The target was a DUF6299 domain-containing protein from Streptomyces.

Target sequence: MTETVTVDAPARLAADGNVTVSGTYRCADSKGPTFVSSSIGQKDSTNRYAIGGTVAECDGKVHRWENKSKPAPATLKRGKADVEATIVELRPMEGLGGLPLPHFHAALKKNVTLSKA

Starting nanobody, numbered sequentially along the chain: DVQLVESGGGLVQAGGSLRVSCAASGRNLNFNLEGWFRQAPGKEREFVAAILVPLGLPYYADSVKGRFTISRDSAKNTVYLQMNSLKPEDTAVYYCAASQRTTPDVGSVLDYFDYWGQGTQVTVSS

Predicted starting complex, target first:
Amino acid sequence: MTETVTVDAPARLAADGNVTVSGTYRCADSKGPTFVSSSIGQKDSTNRYAIGGTVAECDGKVHRWENKSKPAPATLKRGKADVEATIVELRPMEGLGGLPLPHFHAALKKNVTLSKA
Amino acid sequence: DVQLVESGGGLVQAGGSLRVSCAASGRNLNFNLEGWFRQAPGKEREFVAAILVPLGLPYYADSVKGRFTISRDSAKNTVYLQMNSLKPEDTAVYYCAASQRTTPDVGSVLDYFDYWGQGTQVTVSS
């Protein structure tokens, strides 16, 4: 079974600065808390902005995700952007003082248009 | 060629505060995990705090919860550790560490981190 994550085009930039990114995912065999995480960047900047997270159900079925966040300071503009989305599982290791280590089930980087919401 | 450089260490009295910084430079600064470890003389390096970068989630060792705050400035590629209510047992060299690994197939937490700074000394006097 192939684990996947997709990113919808376009992504949305609201007047209040909130950015919304979304897509689909499918994962299986998760042993710990698992999330769809995302970030967005634009080619005029070296910075990437984390855009929320969605709790993932890794049951082998396709589900939708939607992440929304207001990056601060907001320097994002409508136009060309890229979104990275990952399915990340947090696996606690014995003796780690509670630090869970990430296990990535899938990842996708996709060029999108950041459009008016 | 990733480089991590800590700053902000020093001498502080017990009960005081100190902020240490870790600036990252180089190519491909796409870290999945960034954080702080510390090592006191004669002891093993131990976990202090970390951020799971894609989600912005902080994690703390039990010994520092409520006193230390980790934060990240993505615009500056810099991670901070705000240390409040410092105790003499917080005296150590503090190391910044980062990982780009995608799986936890390692024998110890220290092996998960491939990039380390040189360390900054924090000394808490009574």

Nothing was measured in the lab: all the structures were computed, and each effect was judged from the predicted interface.

The first mutant carried N32Y, in the nanobody's CDR1. The starting design, which served as the reference, could not be placed reliably on the target, so Asn32 had no assignable partner. The mutation was predicted to leave binding essentially unchanged. Tyrosine offered a broad aromatic face in place of a small amide, but the docking remained uncertain, and the starting design stayed the reference.

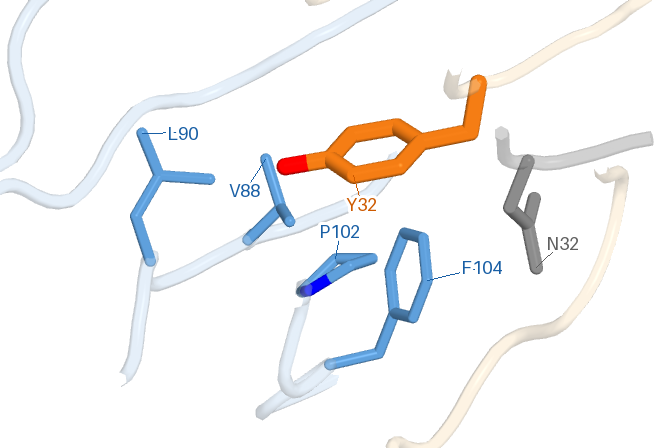
N32Y near target Val88, Leu90, Pro102 and Phe104, with the old side chain in gray, the new one in orange and target residues in blue. Only one of the repeated predictions is pictured each time, with dashes for its possible hydrogen bonds; the text counts only contacts that most of the models share.

Y112W enlarged an aromatic residue in CDR3, where the contacts of Tyr112 were likewise unknown. This was computed to be unfavorable and was not kept. The indole may have been too bulky, although with neither design convincingly docked, no particular clash could be blamed.

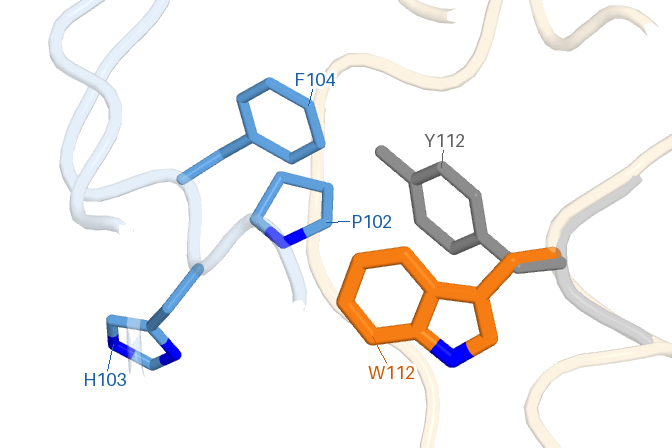
Y112W with target Pro102, His103 and Phe104, the earlier binder superimposed on the mutant's pose.

Also in CDR3, P104H exchanged the nanobody's Pro104, whose partners were undefined, for histidine. No appreciable effect on binding was predicted. Freeing the backbone from the proline ring and adding a polar imidazole did not settle the nanobody on the target, and the proline stayed.

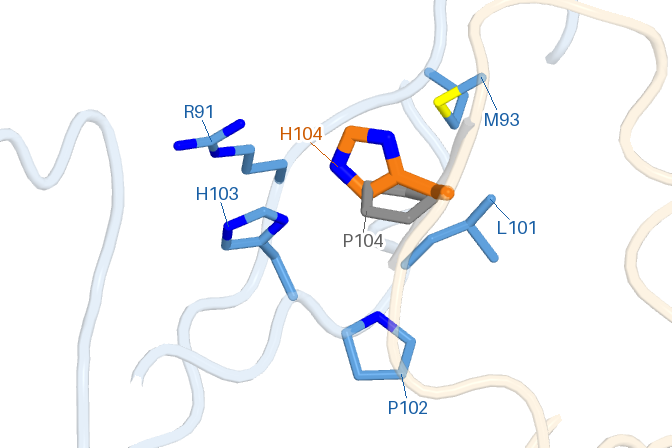
P104H beside target Arg91, Met93, Leu101, Pro102 and His103.

T103A and Y112V together shortened two CDR3 side chains, neither of which had an established contact. The pair was predicted to impair binding and was dropped. The mutant also lacked a dependable placement, so the loss of the threonine hydroxyl could not be separated from that of the aromatic ring.

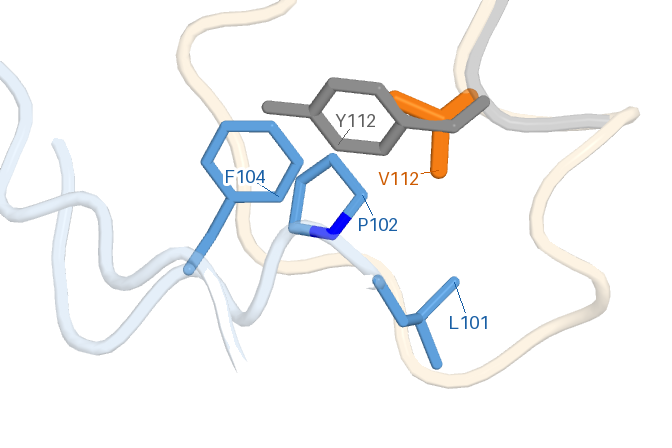
Y112V with target Leu101, Pro102 and Phe104, the earlier binder overlaid on the mutant's pose.

L52R in CDR2 and S108K in CDR3 introduced positive charges, again where the original residues had no known partners. They were predicted to destabilize the complex, and the reference stood. Long charged side chains are costly to bury without a counter-charge, but the docking was too uncertain to show whether that applied to either one.

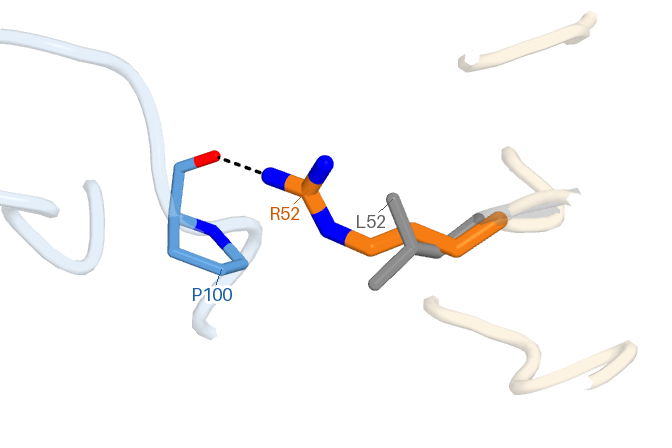
L52R near target Pro100, with the earlier binder superimposed on the mutant's pose.

The next mutant combined L33M in CDR1 with Y112F in CDR3, replacing a leucine and a tyrosine whose contacts were unresolved. It was predicted to improve binding and became the reference. The nanobody now adopted a well-defined position, with Met33 against target Leu99 and Phe112 against target Leu101 and Pro102. These residues form a hydrophobic stretch running from a loop into a strand. A flexible methionine could plausibly mold itself to that surface, while phenylalanine kept the ring without a hydroxyl to bury. Since the mutations arrived together, neither could take the credit alone.

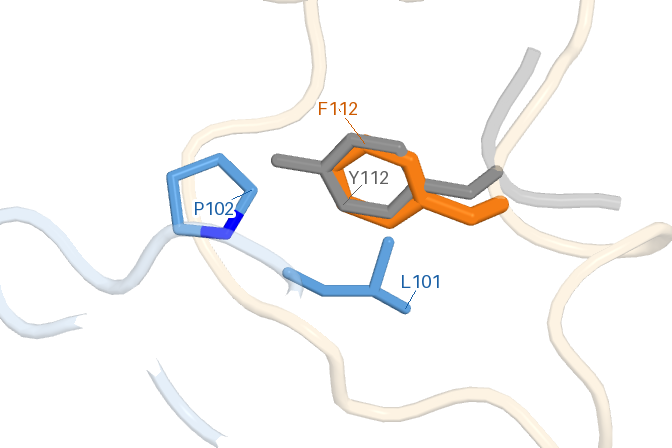
Y112F alongside target Leu101 and Pro102.

On that background, P54I altered a CDR2 proline that rested against target Phe104. The change was computed to be favorable and was carried forward. Ile54 retained the phenylalanine contact and also reached target Ser37, on another strand. Its branched side chain probably filled this part of the surface better than the compact proline ring had. Isoleucine also has a backbone NH, which proline lacks, although no hydrogen bond appeared at this stage.

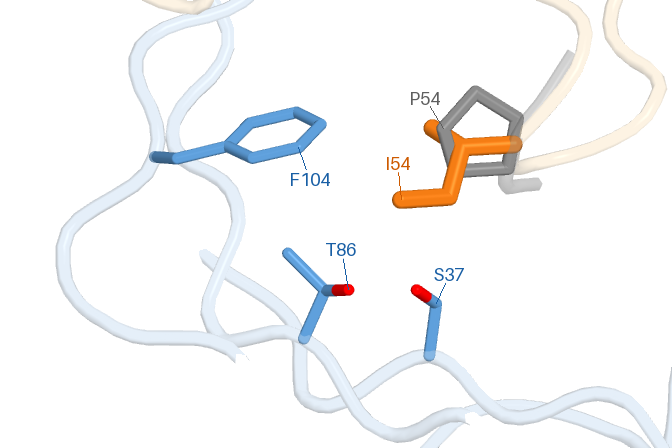
P54I among target Ser37, Thr86 and Phe104.

N32D and F112L were then made together. In the reference, the nanobody's Asn32 touched target Phe104, and its Phe112 lay against target Leu101 and Pro102. A severe impairment of binding was predicted, and the mutant was discarded. The model could no longer place the nanobody with confidence. Aspartate would have put a negative charge beside a nonpolar ring, and leucine would have removed a flat face from the contact with the target's proline. Either could have contributed.

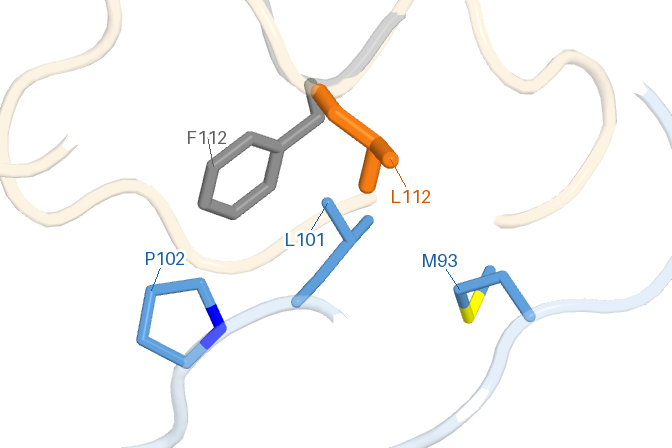
F112L with target Met93, Leu101 and Pro102, the mutant overlaid on the reference pose.

Another double mutant, M33R with I54L, changed the CDR1 methionine, which by now contacted target Leu101, and the CDR2 isoleucine lying on target Ser37 and Phe104. These mutations were predicted to destabilize the complex greatly, so both original residues stayed. Once again the defined binding mode was lost. A guanidinium group seemed a poor match for the leucine-rich surface beside position 33, but leucine branches differently from isoleucine and might also have fitted badly at position 54.

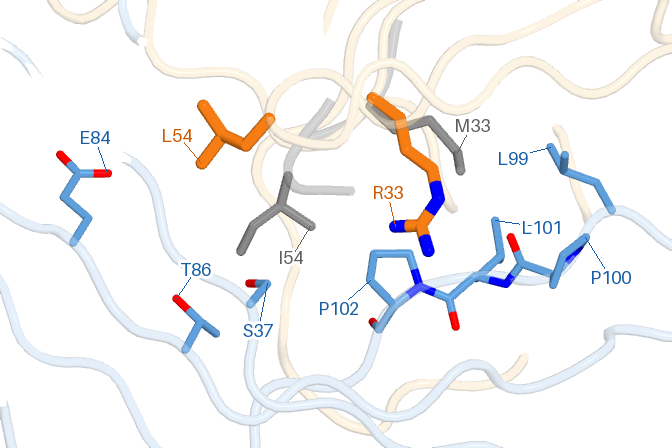
I54L and M33R, superimposed on the reference pose, with target Ser37, Glu84, Thr86 and Leu99 through Pro102.

N30R lengthened a CDR1 residue, Asn30, that had made no persistent contact with the target. This mutation was predicted to stabilize the complex, giving a new reference. Arg30 formed a salt bridge with target Glu84 and lay against target Arg48. It also came close to the positive charges of both Arg48 and Lys109 on the target, but the pairing with the glutamate apparently outweighed any repulsion. Here, unlike at position 33, arginine had an acidic partner to meet.

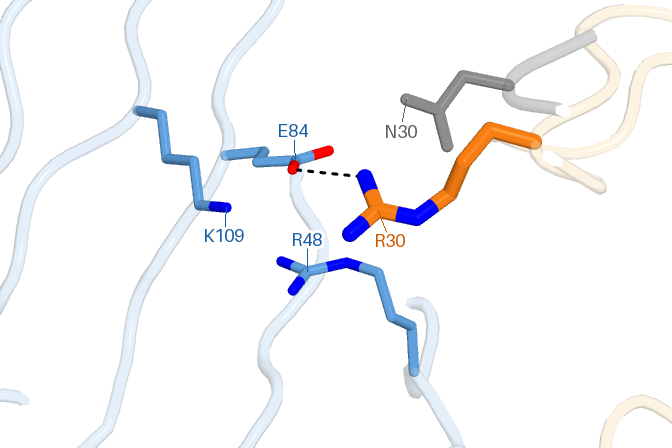
N30R with target Arg48, Glu84 and Lys109.

N32L put a hydrophobic side chain in place of the CDR1 asparagine adjoining target Phe104. Binding was predicted to be impaired, and Asn32 was retained. Leu32 still touched the same ring, and the backbone of the nanobody's Ile54 even gained a hydrogen bond to target Ser37, so the contacts did not explain the loss. Perhaps the asparagine helped to shape its own loop. An aromatic neighbor was evidently not reason enough to make this position greasy.

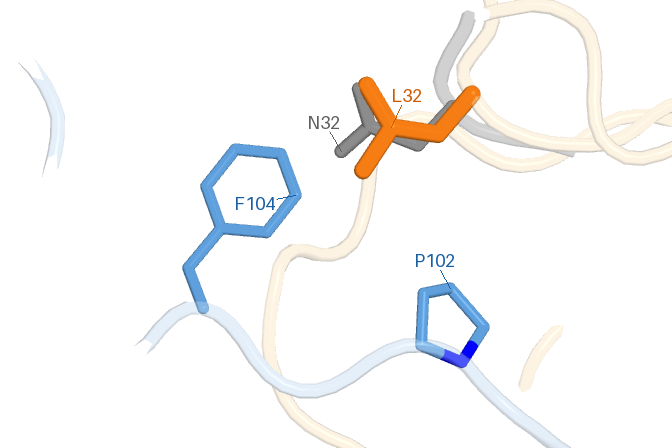
N32L next to target Pro102 and Phe104.

R30K changed the basic group of the CDR1 residue that paired with target Glu84, touched Arg48 and sat near Lys109. It was computed to be roughly neutral, and the reference kept its arginine. Lys30 preserved the salt bridge while giving up the contact with Arg48 and the proximity to like charges. The hydrogen bond from the Ile54 backbone to target Ser37 appeared here too. What mattered at position 30 seemed to be a positive charge on a side chain long enough to reach the glutamate.

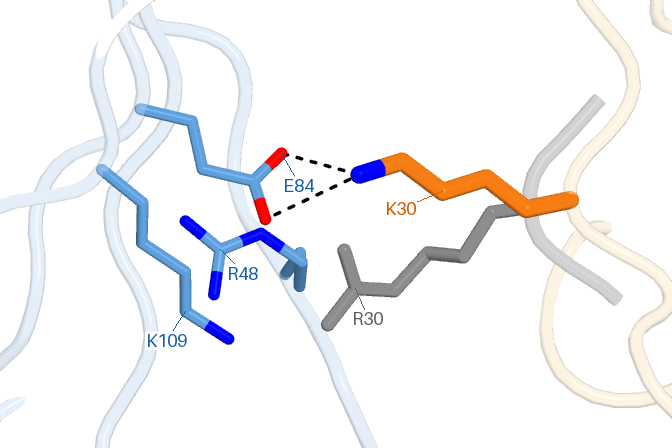
R30K with target Arg48, Glu84 and Lys109.

In CDR3, V109I added a methylene to the nanobody's Val109, which sat against Met93 and Leu96 in a target loop. The predicted stability of the complex scarcely changed, and the mutation was not adopted. Ile109 kept Leu96 and traded Met93 for Leu99. Elsewhere, framework Phe47 lost touch with target Leu96, and the nanobody's Arg30 with target Arg48. The extra bulk appeared to redistribute the packing without a net gain.

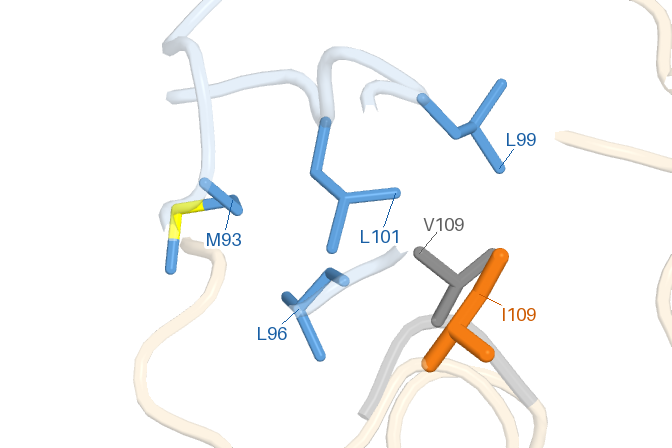
V109I among target Met93, Leu96, Leu99 and Leu101.

F112I, on its own, replaced the CDR3 ring that covered target Leu101 and Pro102. It was computed to be strongly unfavorable and was rejected. With Ile112, the nanobody no longer had a reliable placement, which showed that hydrophobicity alone was insufficient here. The earlier mutants with valine or leucine at this position agreed, although each carried a second mutation. Tryptophan had also fared poorly in the starting background, so the site probably favored a flat ring of about phenylalanine's size.

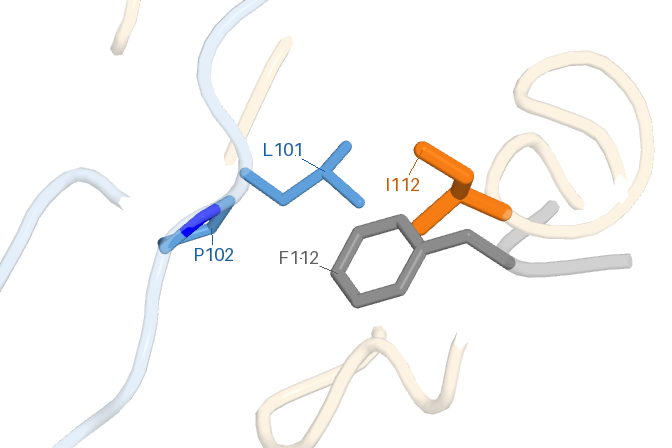
F112I beside target Leu101 and Pro102.

V53I and P58T changed two CDR2 residues, neither of which consistently touched the target. Together they were predicted to improve binding, and this mutant became the reference. Ile53 and Thr58 made no lasting target contacts either, but the Ile54 backbone gained its hydrogen bond to target Ser37, while the nanobody's Leu52 lost contact with target Leu90. The benefit was presumably indirect, through the conformation of CDR2, and could not be assigned to one mutation. The hydrogen bond was unlikely to be the whole explanation, since it had also appeared with N32L and R30K.

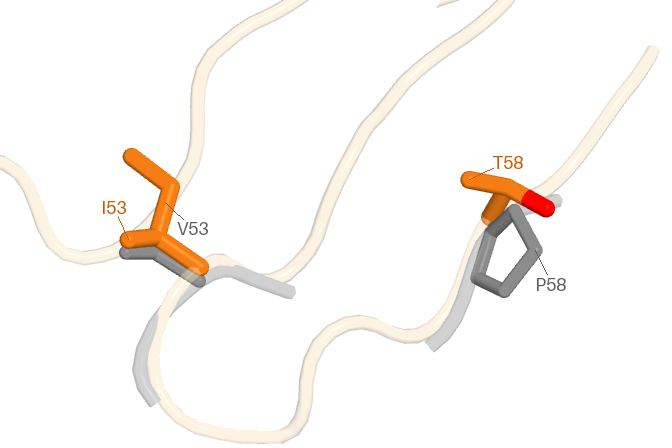
V53I and P58T, with no target residue near enough to be drawn.

L55F and L57H altered two CDR2 leucines: Leu55 nestled against target Phe35 and Val88, whereas Leu57 only grazed target Leu90. A large destabilization of the complex was predicted, and both leucines were kept. Phe55 spread across target Phe35, Ser37, Val88 and Leu90, His57 found no regular partner, and the nanobody's Leu52 regained target Leu90. However, the hydrogen bond between Ile54 and target Ser37 disappeared, as did the packing of the nanobody's Thr103 against target His103. The larger ring may have wedged the loop out of position, though the histidine could also have been responsible. Touching more of the target did not amount to a better fit.

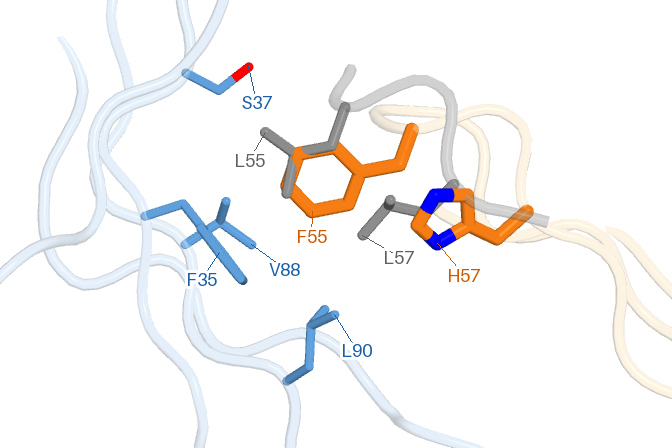
L55F and L57H with target Phe35, Ser37, Val88 and Leu90.

The best design overall carried N30R, L33M, V53I, P54I, P58T and Y112F. It had a confidently modelled interface and was predicted to bind far better than the starting nanobody.

Its sequence was: DVQLVESGGGLVQAGGSLRVSCAASGRNLRFNMEGWFRQAPGKEREFVAAILIILGLTYYADSVKGRFTISRDSAKNTVYLQMNSLKPEDTAVYYCAASQRTTPDVGSVLDFFDYWGQGTQVTVSS

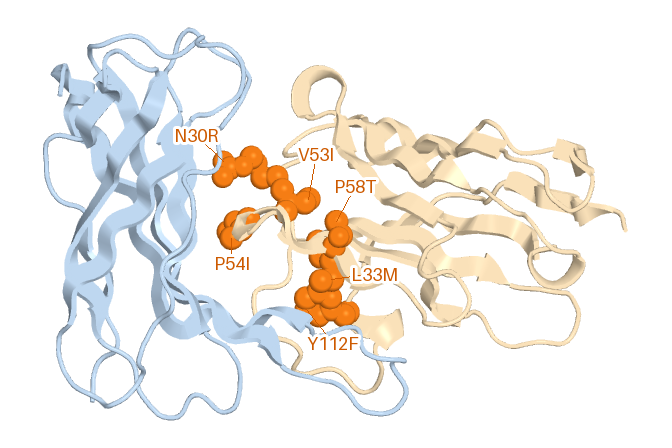
The final complex, with the target in pale blue, the nanobody in pale orange and the side chains that differ from the start as orange spheres.

Taken together, the predictions favored a binder that covered the target's hydrophobic stretch from Met93 to Phe104. On the nanobody, Phe112 supplied a ring of suitable size for Leu101 and Pro102, supported by Met33 on Leu101, Leu52 on Pro102, and Phe47, Ala50 and Tyr59 around Leu99. CDR3 added nonpolar contacts through Pro104 and Val109, both reaching target Met93. It also provided polar anchors, with its Thr102 hydrogen-bonded backbone to backbone with target Phe104, and its Thr103 bonded to target His103. Over the neighboring strands, the preferred residues were aliphatic: Ile54 against target Ser37, Thr86 and Phe104, and Leu55 against target Phe35 and Val88. Position 30 called for arginine or lysine to pair with target Glu84, while Asn32 was best left alone.

The clearest things to avoid, according to the predictions, were an aliphatic residue in place of Phe112 and leucine at position 32. On the less direct evidence of the double mutants, they also argued against charges at positions 32, 33 and 52, beside the nonpolar surface, and against extra bulk at position 55.